The target was a response regulator transcription factor from Tenacibaculum, or possibly one domain of it: MNDSIEAPIKVEEIVFRKENEERYKSLTCKEKEVFELVIKGNSTKQISEMLFIASNTVSTHRKRIKEKLELFSSSDWFKYAIAFEIPVF

The starting binder was a nanobody, numbered here sequentially along its chain: DVQLVESGGGLVQPGGSLRLSCAASESIFSNNAMAWYRQGPGEQRELVAVIDPGSIAFYADSVKGRFTISRDNAKNMVYLLMSNLRPEDTAVYYCNRFAEDPWGQGTQVTVSS

Predicted structure:
Amino acid sequence: MNDSIEAPIKVEEIVFRKENEERYKSLTCKEKEVFELVIKGNSTKQISEMLFIASNTVSTHRKRIKEKLELFSSSDWFKYAIAFEIPVF
Amino acid sequence: DVQLVESGGGLVQPGGSLRLSCAASESIFSNNAMAWYRQGPGEQRELVAVIDPGSIAFYADSVKGRFTISRDNAKNMVYLLMSNLRPEDTAVYYCNRFAEDPWGQGTQVTVSS
Repeated sequence: MNDSIEAPIKVEEIVFRKENEERYKSLTCKEKEVFELVIKGNSTKQISEMLFIASNTVSTHRKRIKEKLELFSSSDWFKYAIAFEIPVF
Repeated sequence: DVQLVESGGGLVQPGGSLRLSCAASESIFSNNAMAWYRQGPGEQRELVAVIDPGSIAFYADSVKGRFTISRDNAKNMVYLLMSNLRPEDTAVYYCNRFAEDPWGQGTQVTVSS
């Protein structure tokens, strides 16, 4: 029976959130805005158009987000999205 | 030498099925969450499904119960089995790592009577 899928690993999500909350809070307002748009699947070019800033400025924000949150793979981006309840769909 | 190649698209009638394939280089595929996105005519690209390295899958509500994402870690392949297709599923489908540039050319799926 395929029931509605509950959040599959809540303990891991809670631990991840607690361990990474200070890193997440260290993002500036603009960095959080860029982070959320990236999570929704927008490309650098799309984000540039949506926020009315240069593409290289978006790239700089993406780099700083990766450094601050220690994002080494796409799975790390996804873990943050799930743990901090950022809509991906 | 970094490649993402989507394939398996085509023209299909409503209610039909298609299986999309994605060949990715090891550098793109290994230890990454892989995803299928789609972009319909005049629309923004949207996430359809994600599969983590451990093969746990997540789906957009619009496709739950109809689409199945899977991966073959030995072959660096990602698949999207699409069943009970509807006209609104018409789009270019893209495979990629979650949340990263650049993008492949995609594969066109057209659902029309």

The site combined a nonpolar patch (target I39, W77, F78, V88 and F89), a run of serines (target S73 to S75) and a basic pair (target R62 and K66). The binder's CDR1 lay along the serines, its CDR2 and nearby framework covered the phenylalanines, and its CDR3 spanned the patch and the basic pair. All structures and effects described here came from a prediction model, and no binding was measured. Each step modified the baseline, the best design up to that point.

The first step changed N to T at position 31 in CDR1 and P to L at position 53 in CDR2. Both old residues grazed target S75, and N31 also brushed target S73. Predicted affinity was essentially unchanged, so the baseline stayed. L53 packed against S75 and T31 remained peripheral, while binder F98 and E100 lost contacts with target V88 and W77, respectively.

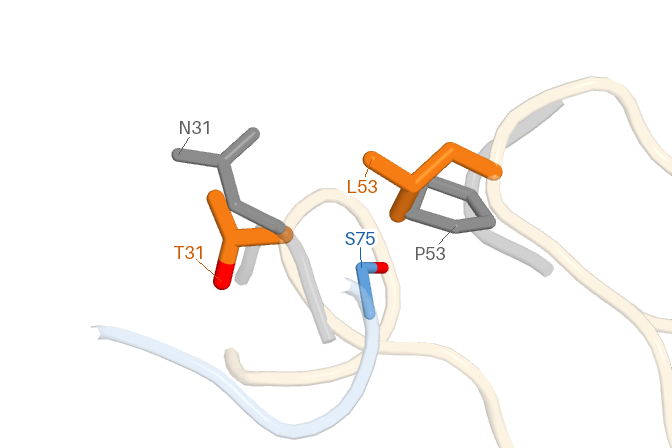
N to T at 31 and P to L at 53 near target S75, with old side chains gray, new ones orange and target residues blue. These views use one predicted model apiece and draw its polar contacts as dashes; the text goes by what most predictions agree on, which may be fewer bonds.

The second step changed F to L at position 98 and A to G at position 99, both in CDR3. F98 had rested on target I39, W77, F78 and V88, while A99 touched target V38 and W77 and hydrogen-bonded through its backbone to target R62. Predicted affinity rose, and this pair entered the baseline. L98 packed on target S74 and F78, and G99 kept the backbone bond. The binder's framework Y37 gained a hydrogen bond to the backbone of target I39 and packed on target K40. A slimmer loop may have let the framework settle closer.

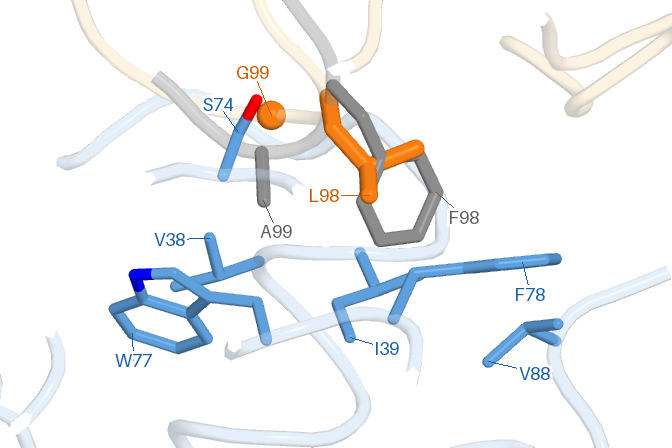
F to L at 98 and A to G at 99, with target V38, I39, S74, W77, F78 and V88.

Next came N to Y at position 31, at the edge of the serines, and V to E at position 50, where the CDR2 valine packed on target F78. Predicted affinity fell sharply, and the model could no longer place the binder reliably. Burying a carboxylate against a phenyl ring is costly, which made E50 the likelier cause, though the tyrosine was not tested separately.

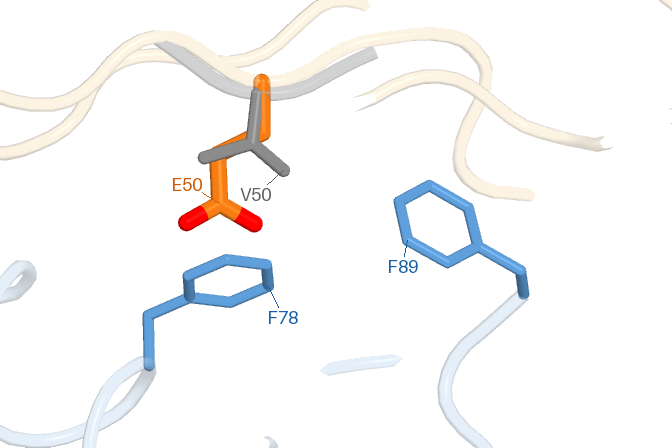
V to E at 50, overlaid on the baseline pose, with target F78 and F89.

Step four combined A to D at position 33 with G to A at position 99. A33, in CDR1, had nestled against target S74 and S75 and bonded to both through its backbone, and G99 had held target R62. The result was a steep fall in predicted affinity, with no dependable pose. Since the starting binder had accommodated A99, suspicion fell mainly on a charge pressed into the close fit at position 33.

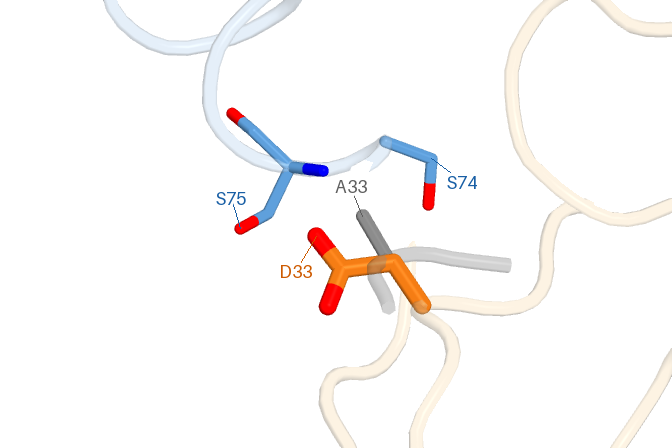
A to D at 33, with target S74 and S75.

Step five made two changes, Y to A at position 59 and E to A at position 100. Y59, in CDR2, only skimmed target F89, whereas E100 formed salt bridges with target R62 and K66 and both packed on and hydrogen-bonded to target W77. Predicted affinity fell. A59 still skimmed F89, but A100 made no lasting contact. The lost charge pairing probably outweighed a new contact between binder F58 and target I82.

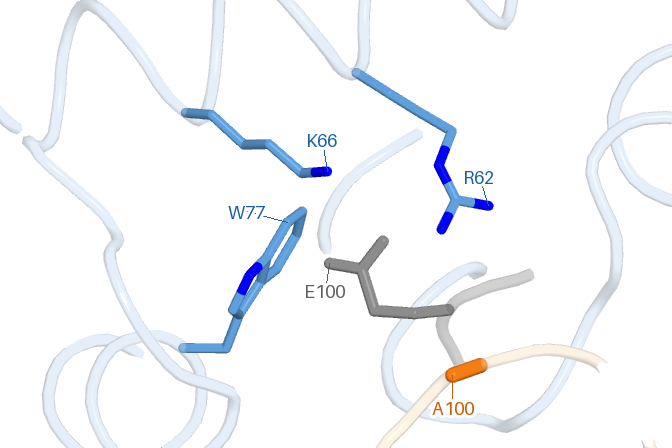
E to A at 100, with target R62, K66 and W77.

In step six, the changes were L to S at position 98, which had packed on target S74 and F78, and G to R at position 99, the backbone partner of target R62. Predicted affinity dropped steeply, and the binder's placement became uncertain. Serine offered little nonpolar surface, and arginine brought bulk and positive charge toward a basic site, so either could have been responsible.

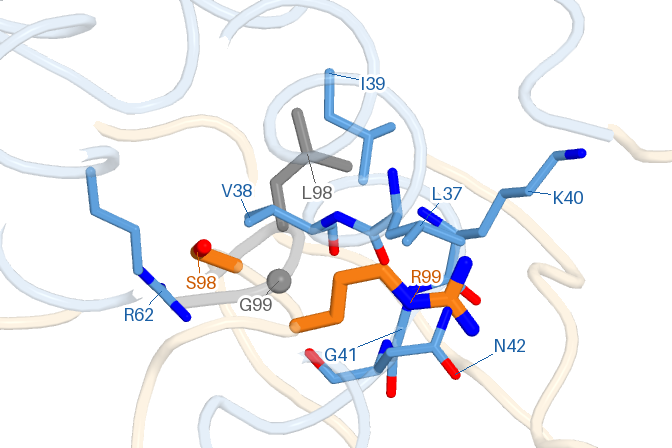
L to S at 98 and G to R at 99, overlaid on the baseline pose, with target L37 through N42 and R62.

The seventh step paired R to Y at position 97, where the CDR3 arginine leaned on target S74, with G to A at position 99, again beside target R62. Predicted affinity declined. Y97 made a backbone hydrogen bond to S74, and binder N31 and N32 gained bonds to the serines. However, A99 packed on target G41 and no longer bonded to R62, and binder E100 lost its bond to target W77. This suggested that CDR3 had shifted unfavorably.

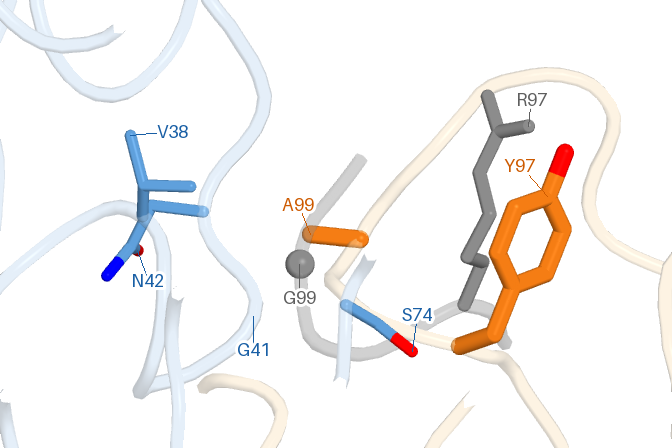
R to Y at 97 and G to A at 99, with target V38, G41, N42 and S74.

Step eight changed N to H at position 32 and L to F at position 98. N32, in CDR1, had hydrogen-bonded to the backbone of target S74, and L98 had lain against target S74 and F78. Again predicted affinity fell. H32 added contacts with target S73 and S74, and F98 reached target I39 and W77. Among the losses were binder E100's salt bridge to target K66 and its bond to W77. The larger ring may have gained its packing at the expense of the rest of the loop.

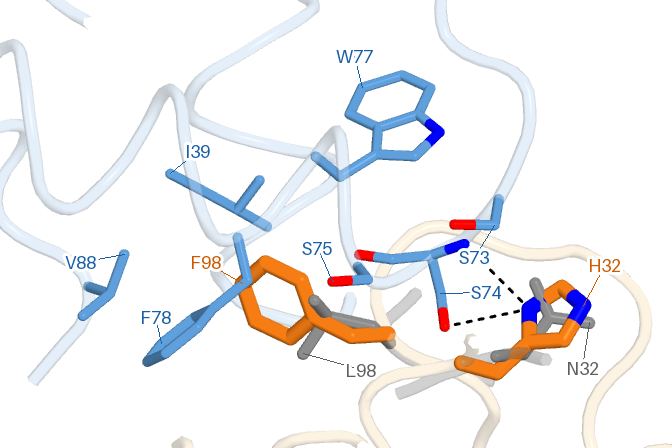
N to H at 32 and L to F at 98, with target I39, S73 to S75, W77, F78 and V88.

Step nine tried N to Q at position 32, the partner of target S74, with F to Y at position 58, whose CDR2 ring lay on target F78 and F89. This pair raised predicted affinity and was carried forward. Y58 kept both aromatic contacts and extended to target I82. Q32 bonded to both the backbone and side chain of S74 and packed on target S73, while binder N31 gained a backbone bond to S73 and binder A33 lost one to target S75. H32 had made similar contacts in a weaker design, so Q32's share of the gain was unclear.

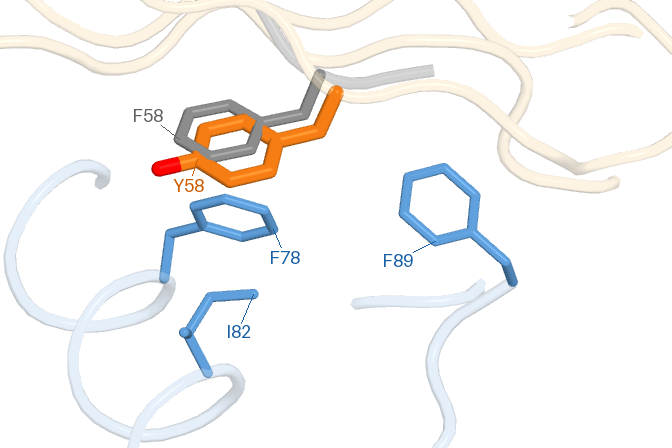
F to Y at 58, with target F78, I82 and F89.

In the tenth step, V to D at position 50 was joined by Y to R at position 59. The valine had covered target F78, and the tyrosine had been at the fringe of target F89. Predicted affinity plunged, and no reliable complex emerged. As with E50, an acid facing the nonpolar patch was the probable trouble, although R59 may have contributed.

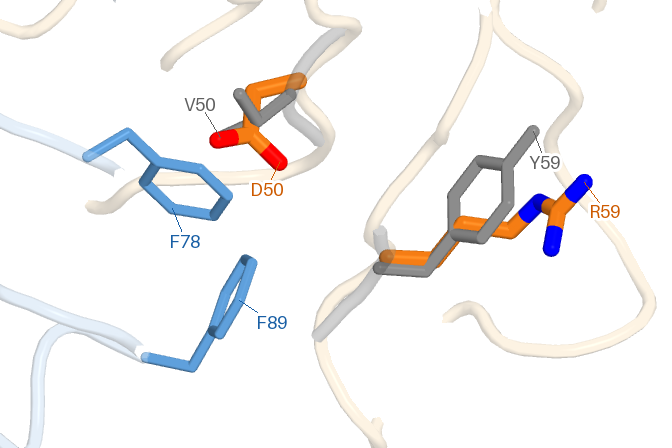
V to D at 50 and Y to R at 59, overlaid on the baseline pose, with target F78 and F89.

Step eleven changed I to T at position 56 in CDR2 and D to E at position 101 in CDR3. Neither old residue touched the target consistently in this baseline. Predicted affinity rose, and both changes were kept. T56 just reached target K10, while E101 hydrogen-bonded to the backbone and side chain of target T44. The longer acid plausibly bridged a gap, though shedding an exposed nonpolar side chain at position 56 could also have helped.

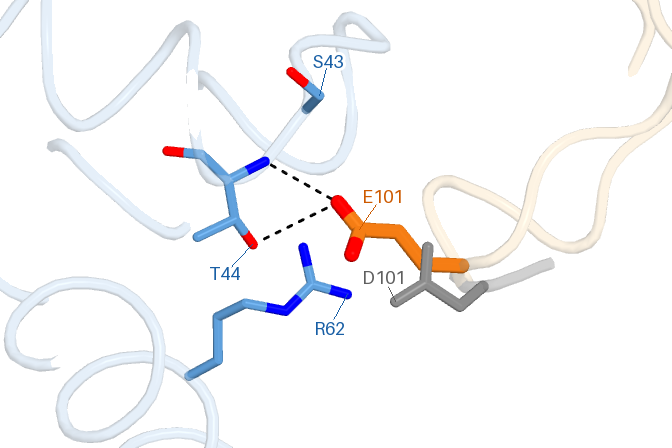
D to E at 101, with target S43, T44 and R62.

The twelfth step introduced A to Y at position 33, which had sat against target S74 and S75, and L to F at position 98, over target S74 and F78. A fall in predicted affinity followed. Y33 packed on target S75, F78 and K79, and F98 again reached target I39 and W77. But binder N31 and Q32 lost their bonds involving the main chain along the serines, with Q32 bonding to target S73 instead. The added bulk seemed to have displaced CDR1.

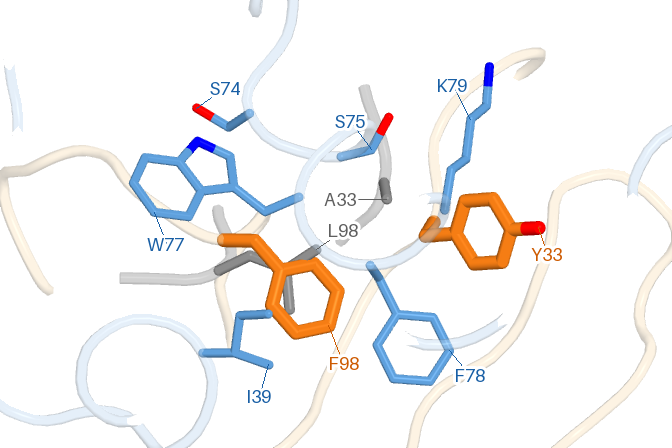
A to Y at 33 and L to F at 98, with target I39, S74, S75 and W77 to K79.

Step thirteen changed L to M at position 98, on target S74 and F78, and E to K at position 101, the partner of target T44. Predicted affinity held about level, and the baseline was retained. M98 reproduced leucine's packing. K101 gave up the T44 bonds, while binder E100 regained contact with target W77. Unless these effects offset one another, the T44 bonds were worth less than they appeared.

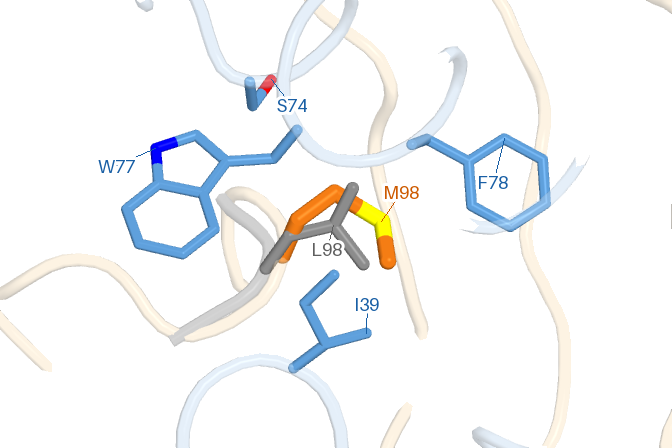
L to M at 98, with target I39, S74, W77 and F78.

Step fourteen took P to H at position 53 and E to Y at position 100. By then P53 packed on target S75, and E100 only brushed target R62. Predicted affinity went down. H53 hydrogen-bonded to S75 and Y100 packed on target S74, so the contacts did not explain the fall. The acid may still have attracted the basic pair from a distance.

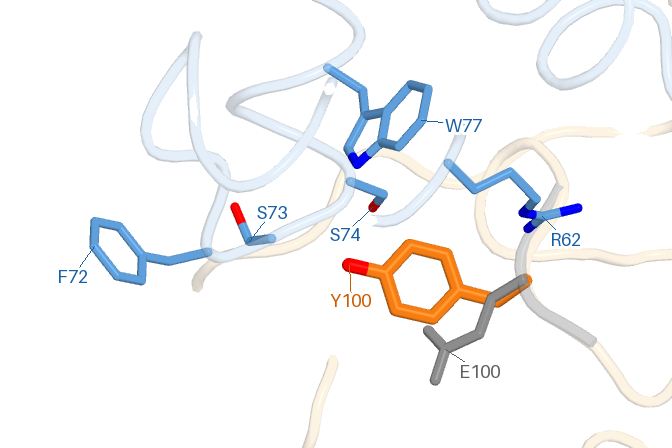
E to Y at 100, with target R62, F72, S73, S74 and W77.

In step fifteen, V to I at position 50, on target F78, accompanied G to R at position 99, bonded to target R62. Predicted affinity fell heavily. I50 kept F78 and added target F89. R99 packed on target W77 but lost the backbone bond and lay close to target K66, and binder Y37 stopped packing on target I39. Repulsion and crowding at position 99 were the likelier explanation, consistent with step six.

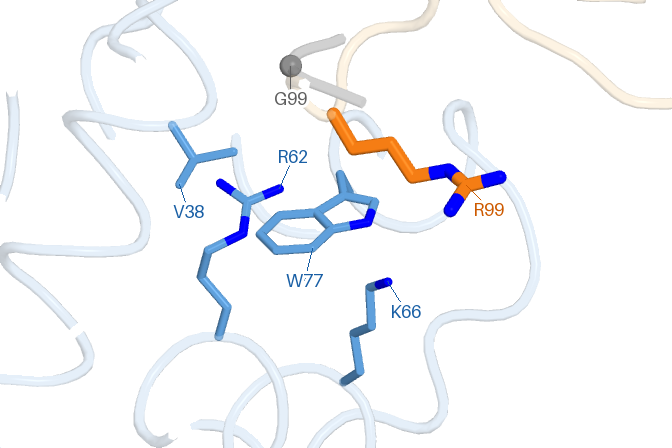
G to R at 99, with target V38, R62, K66 and W77.

Step sixteen changed Y to F at position 59, at the margin of target F89, and L to Y at position 98, on target S74 and F78. The fall in predicted affinity was large. F59 stayed marginal, while Y98 spread across target I39, W77, F78 and V88 and hydrogen-bonded to the I39 backbone. Binder Y37 lost that same bond, along with its packing on target I39 and K40. The new tyrosine appeared to have displaced the framework one.

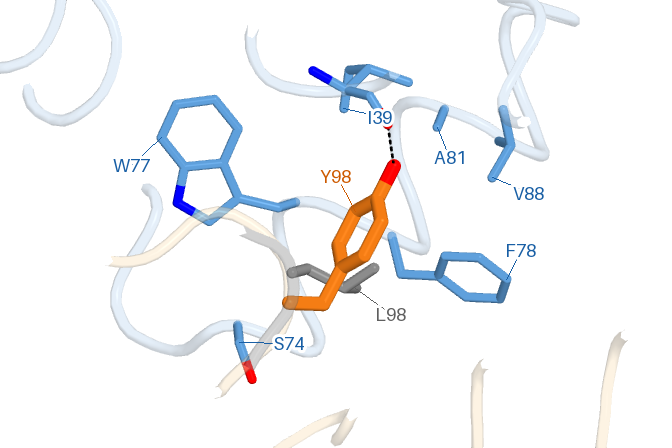
L to Y at 98, with target I39, S74, W77, F78, A81 and V88.

The best design was the baseline from step eleven, carrying Q32, T56, Y58, L98, G99 and E101. It had a confidently modelled interface and far higher predicted affinity than the starting binder: DVQLVESGGGLVQPGGSLRLSCAASESIFSNQAMAWYRQGPGEQRELVAVIDPGSTAYYADSVKGRFTISRDNAKNMVYLLMSNLRPEDTAVYYCNRLGEEPWGQGTQVTVSS

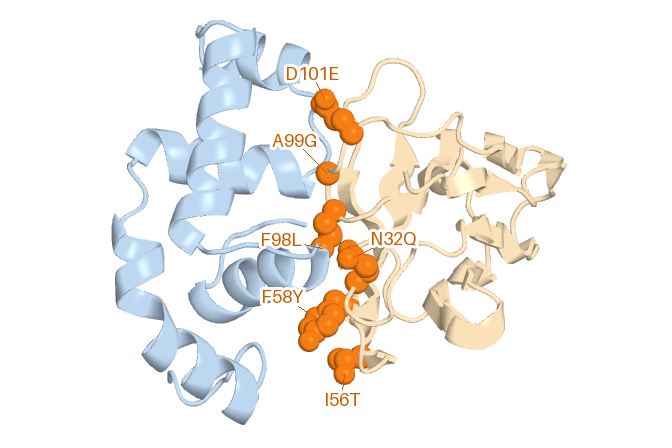
The final complex, with the target pale blue, the binder pale orange and side chains that differ from the start as orange spheres.

Because changes came in pairs, the preferences at single positions remained inferences. On the target's nonpolar patch, the predictions favored nonpolar cover from binder L47, V50 and A60, a tyrosine at 58, and a medium aliphatic side chain at 98, either leucine or perhaps methionine. They favored glycine at 99, bonded through its backbone to target R62, and room for framework Y37 to meet target I39 and K40. Along the target serines, the preferred binder had a small residue at 33 and a hydrogen-bonding glutamine at 32. Glutamate was favored at 100, near the basic pair, and less firmly at 101, beside target T44. The predictions argued against acids at 33 or 50, arginine at 99, and aromatic rings at 33 or 98, whose extra contacts repeatedly came with losses elsewhere in the interface.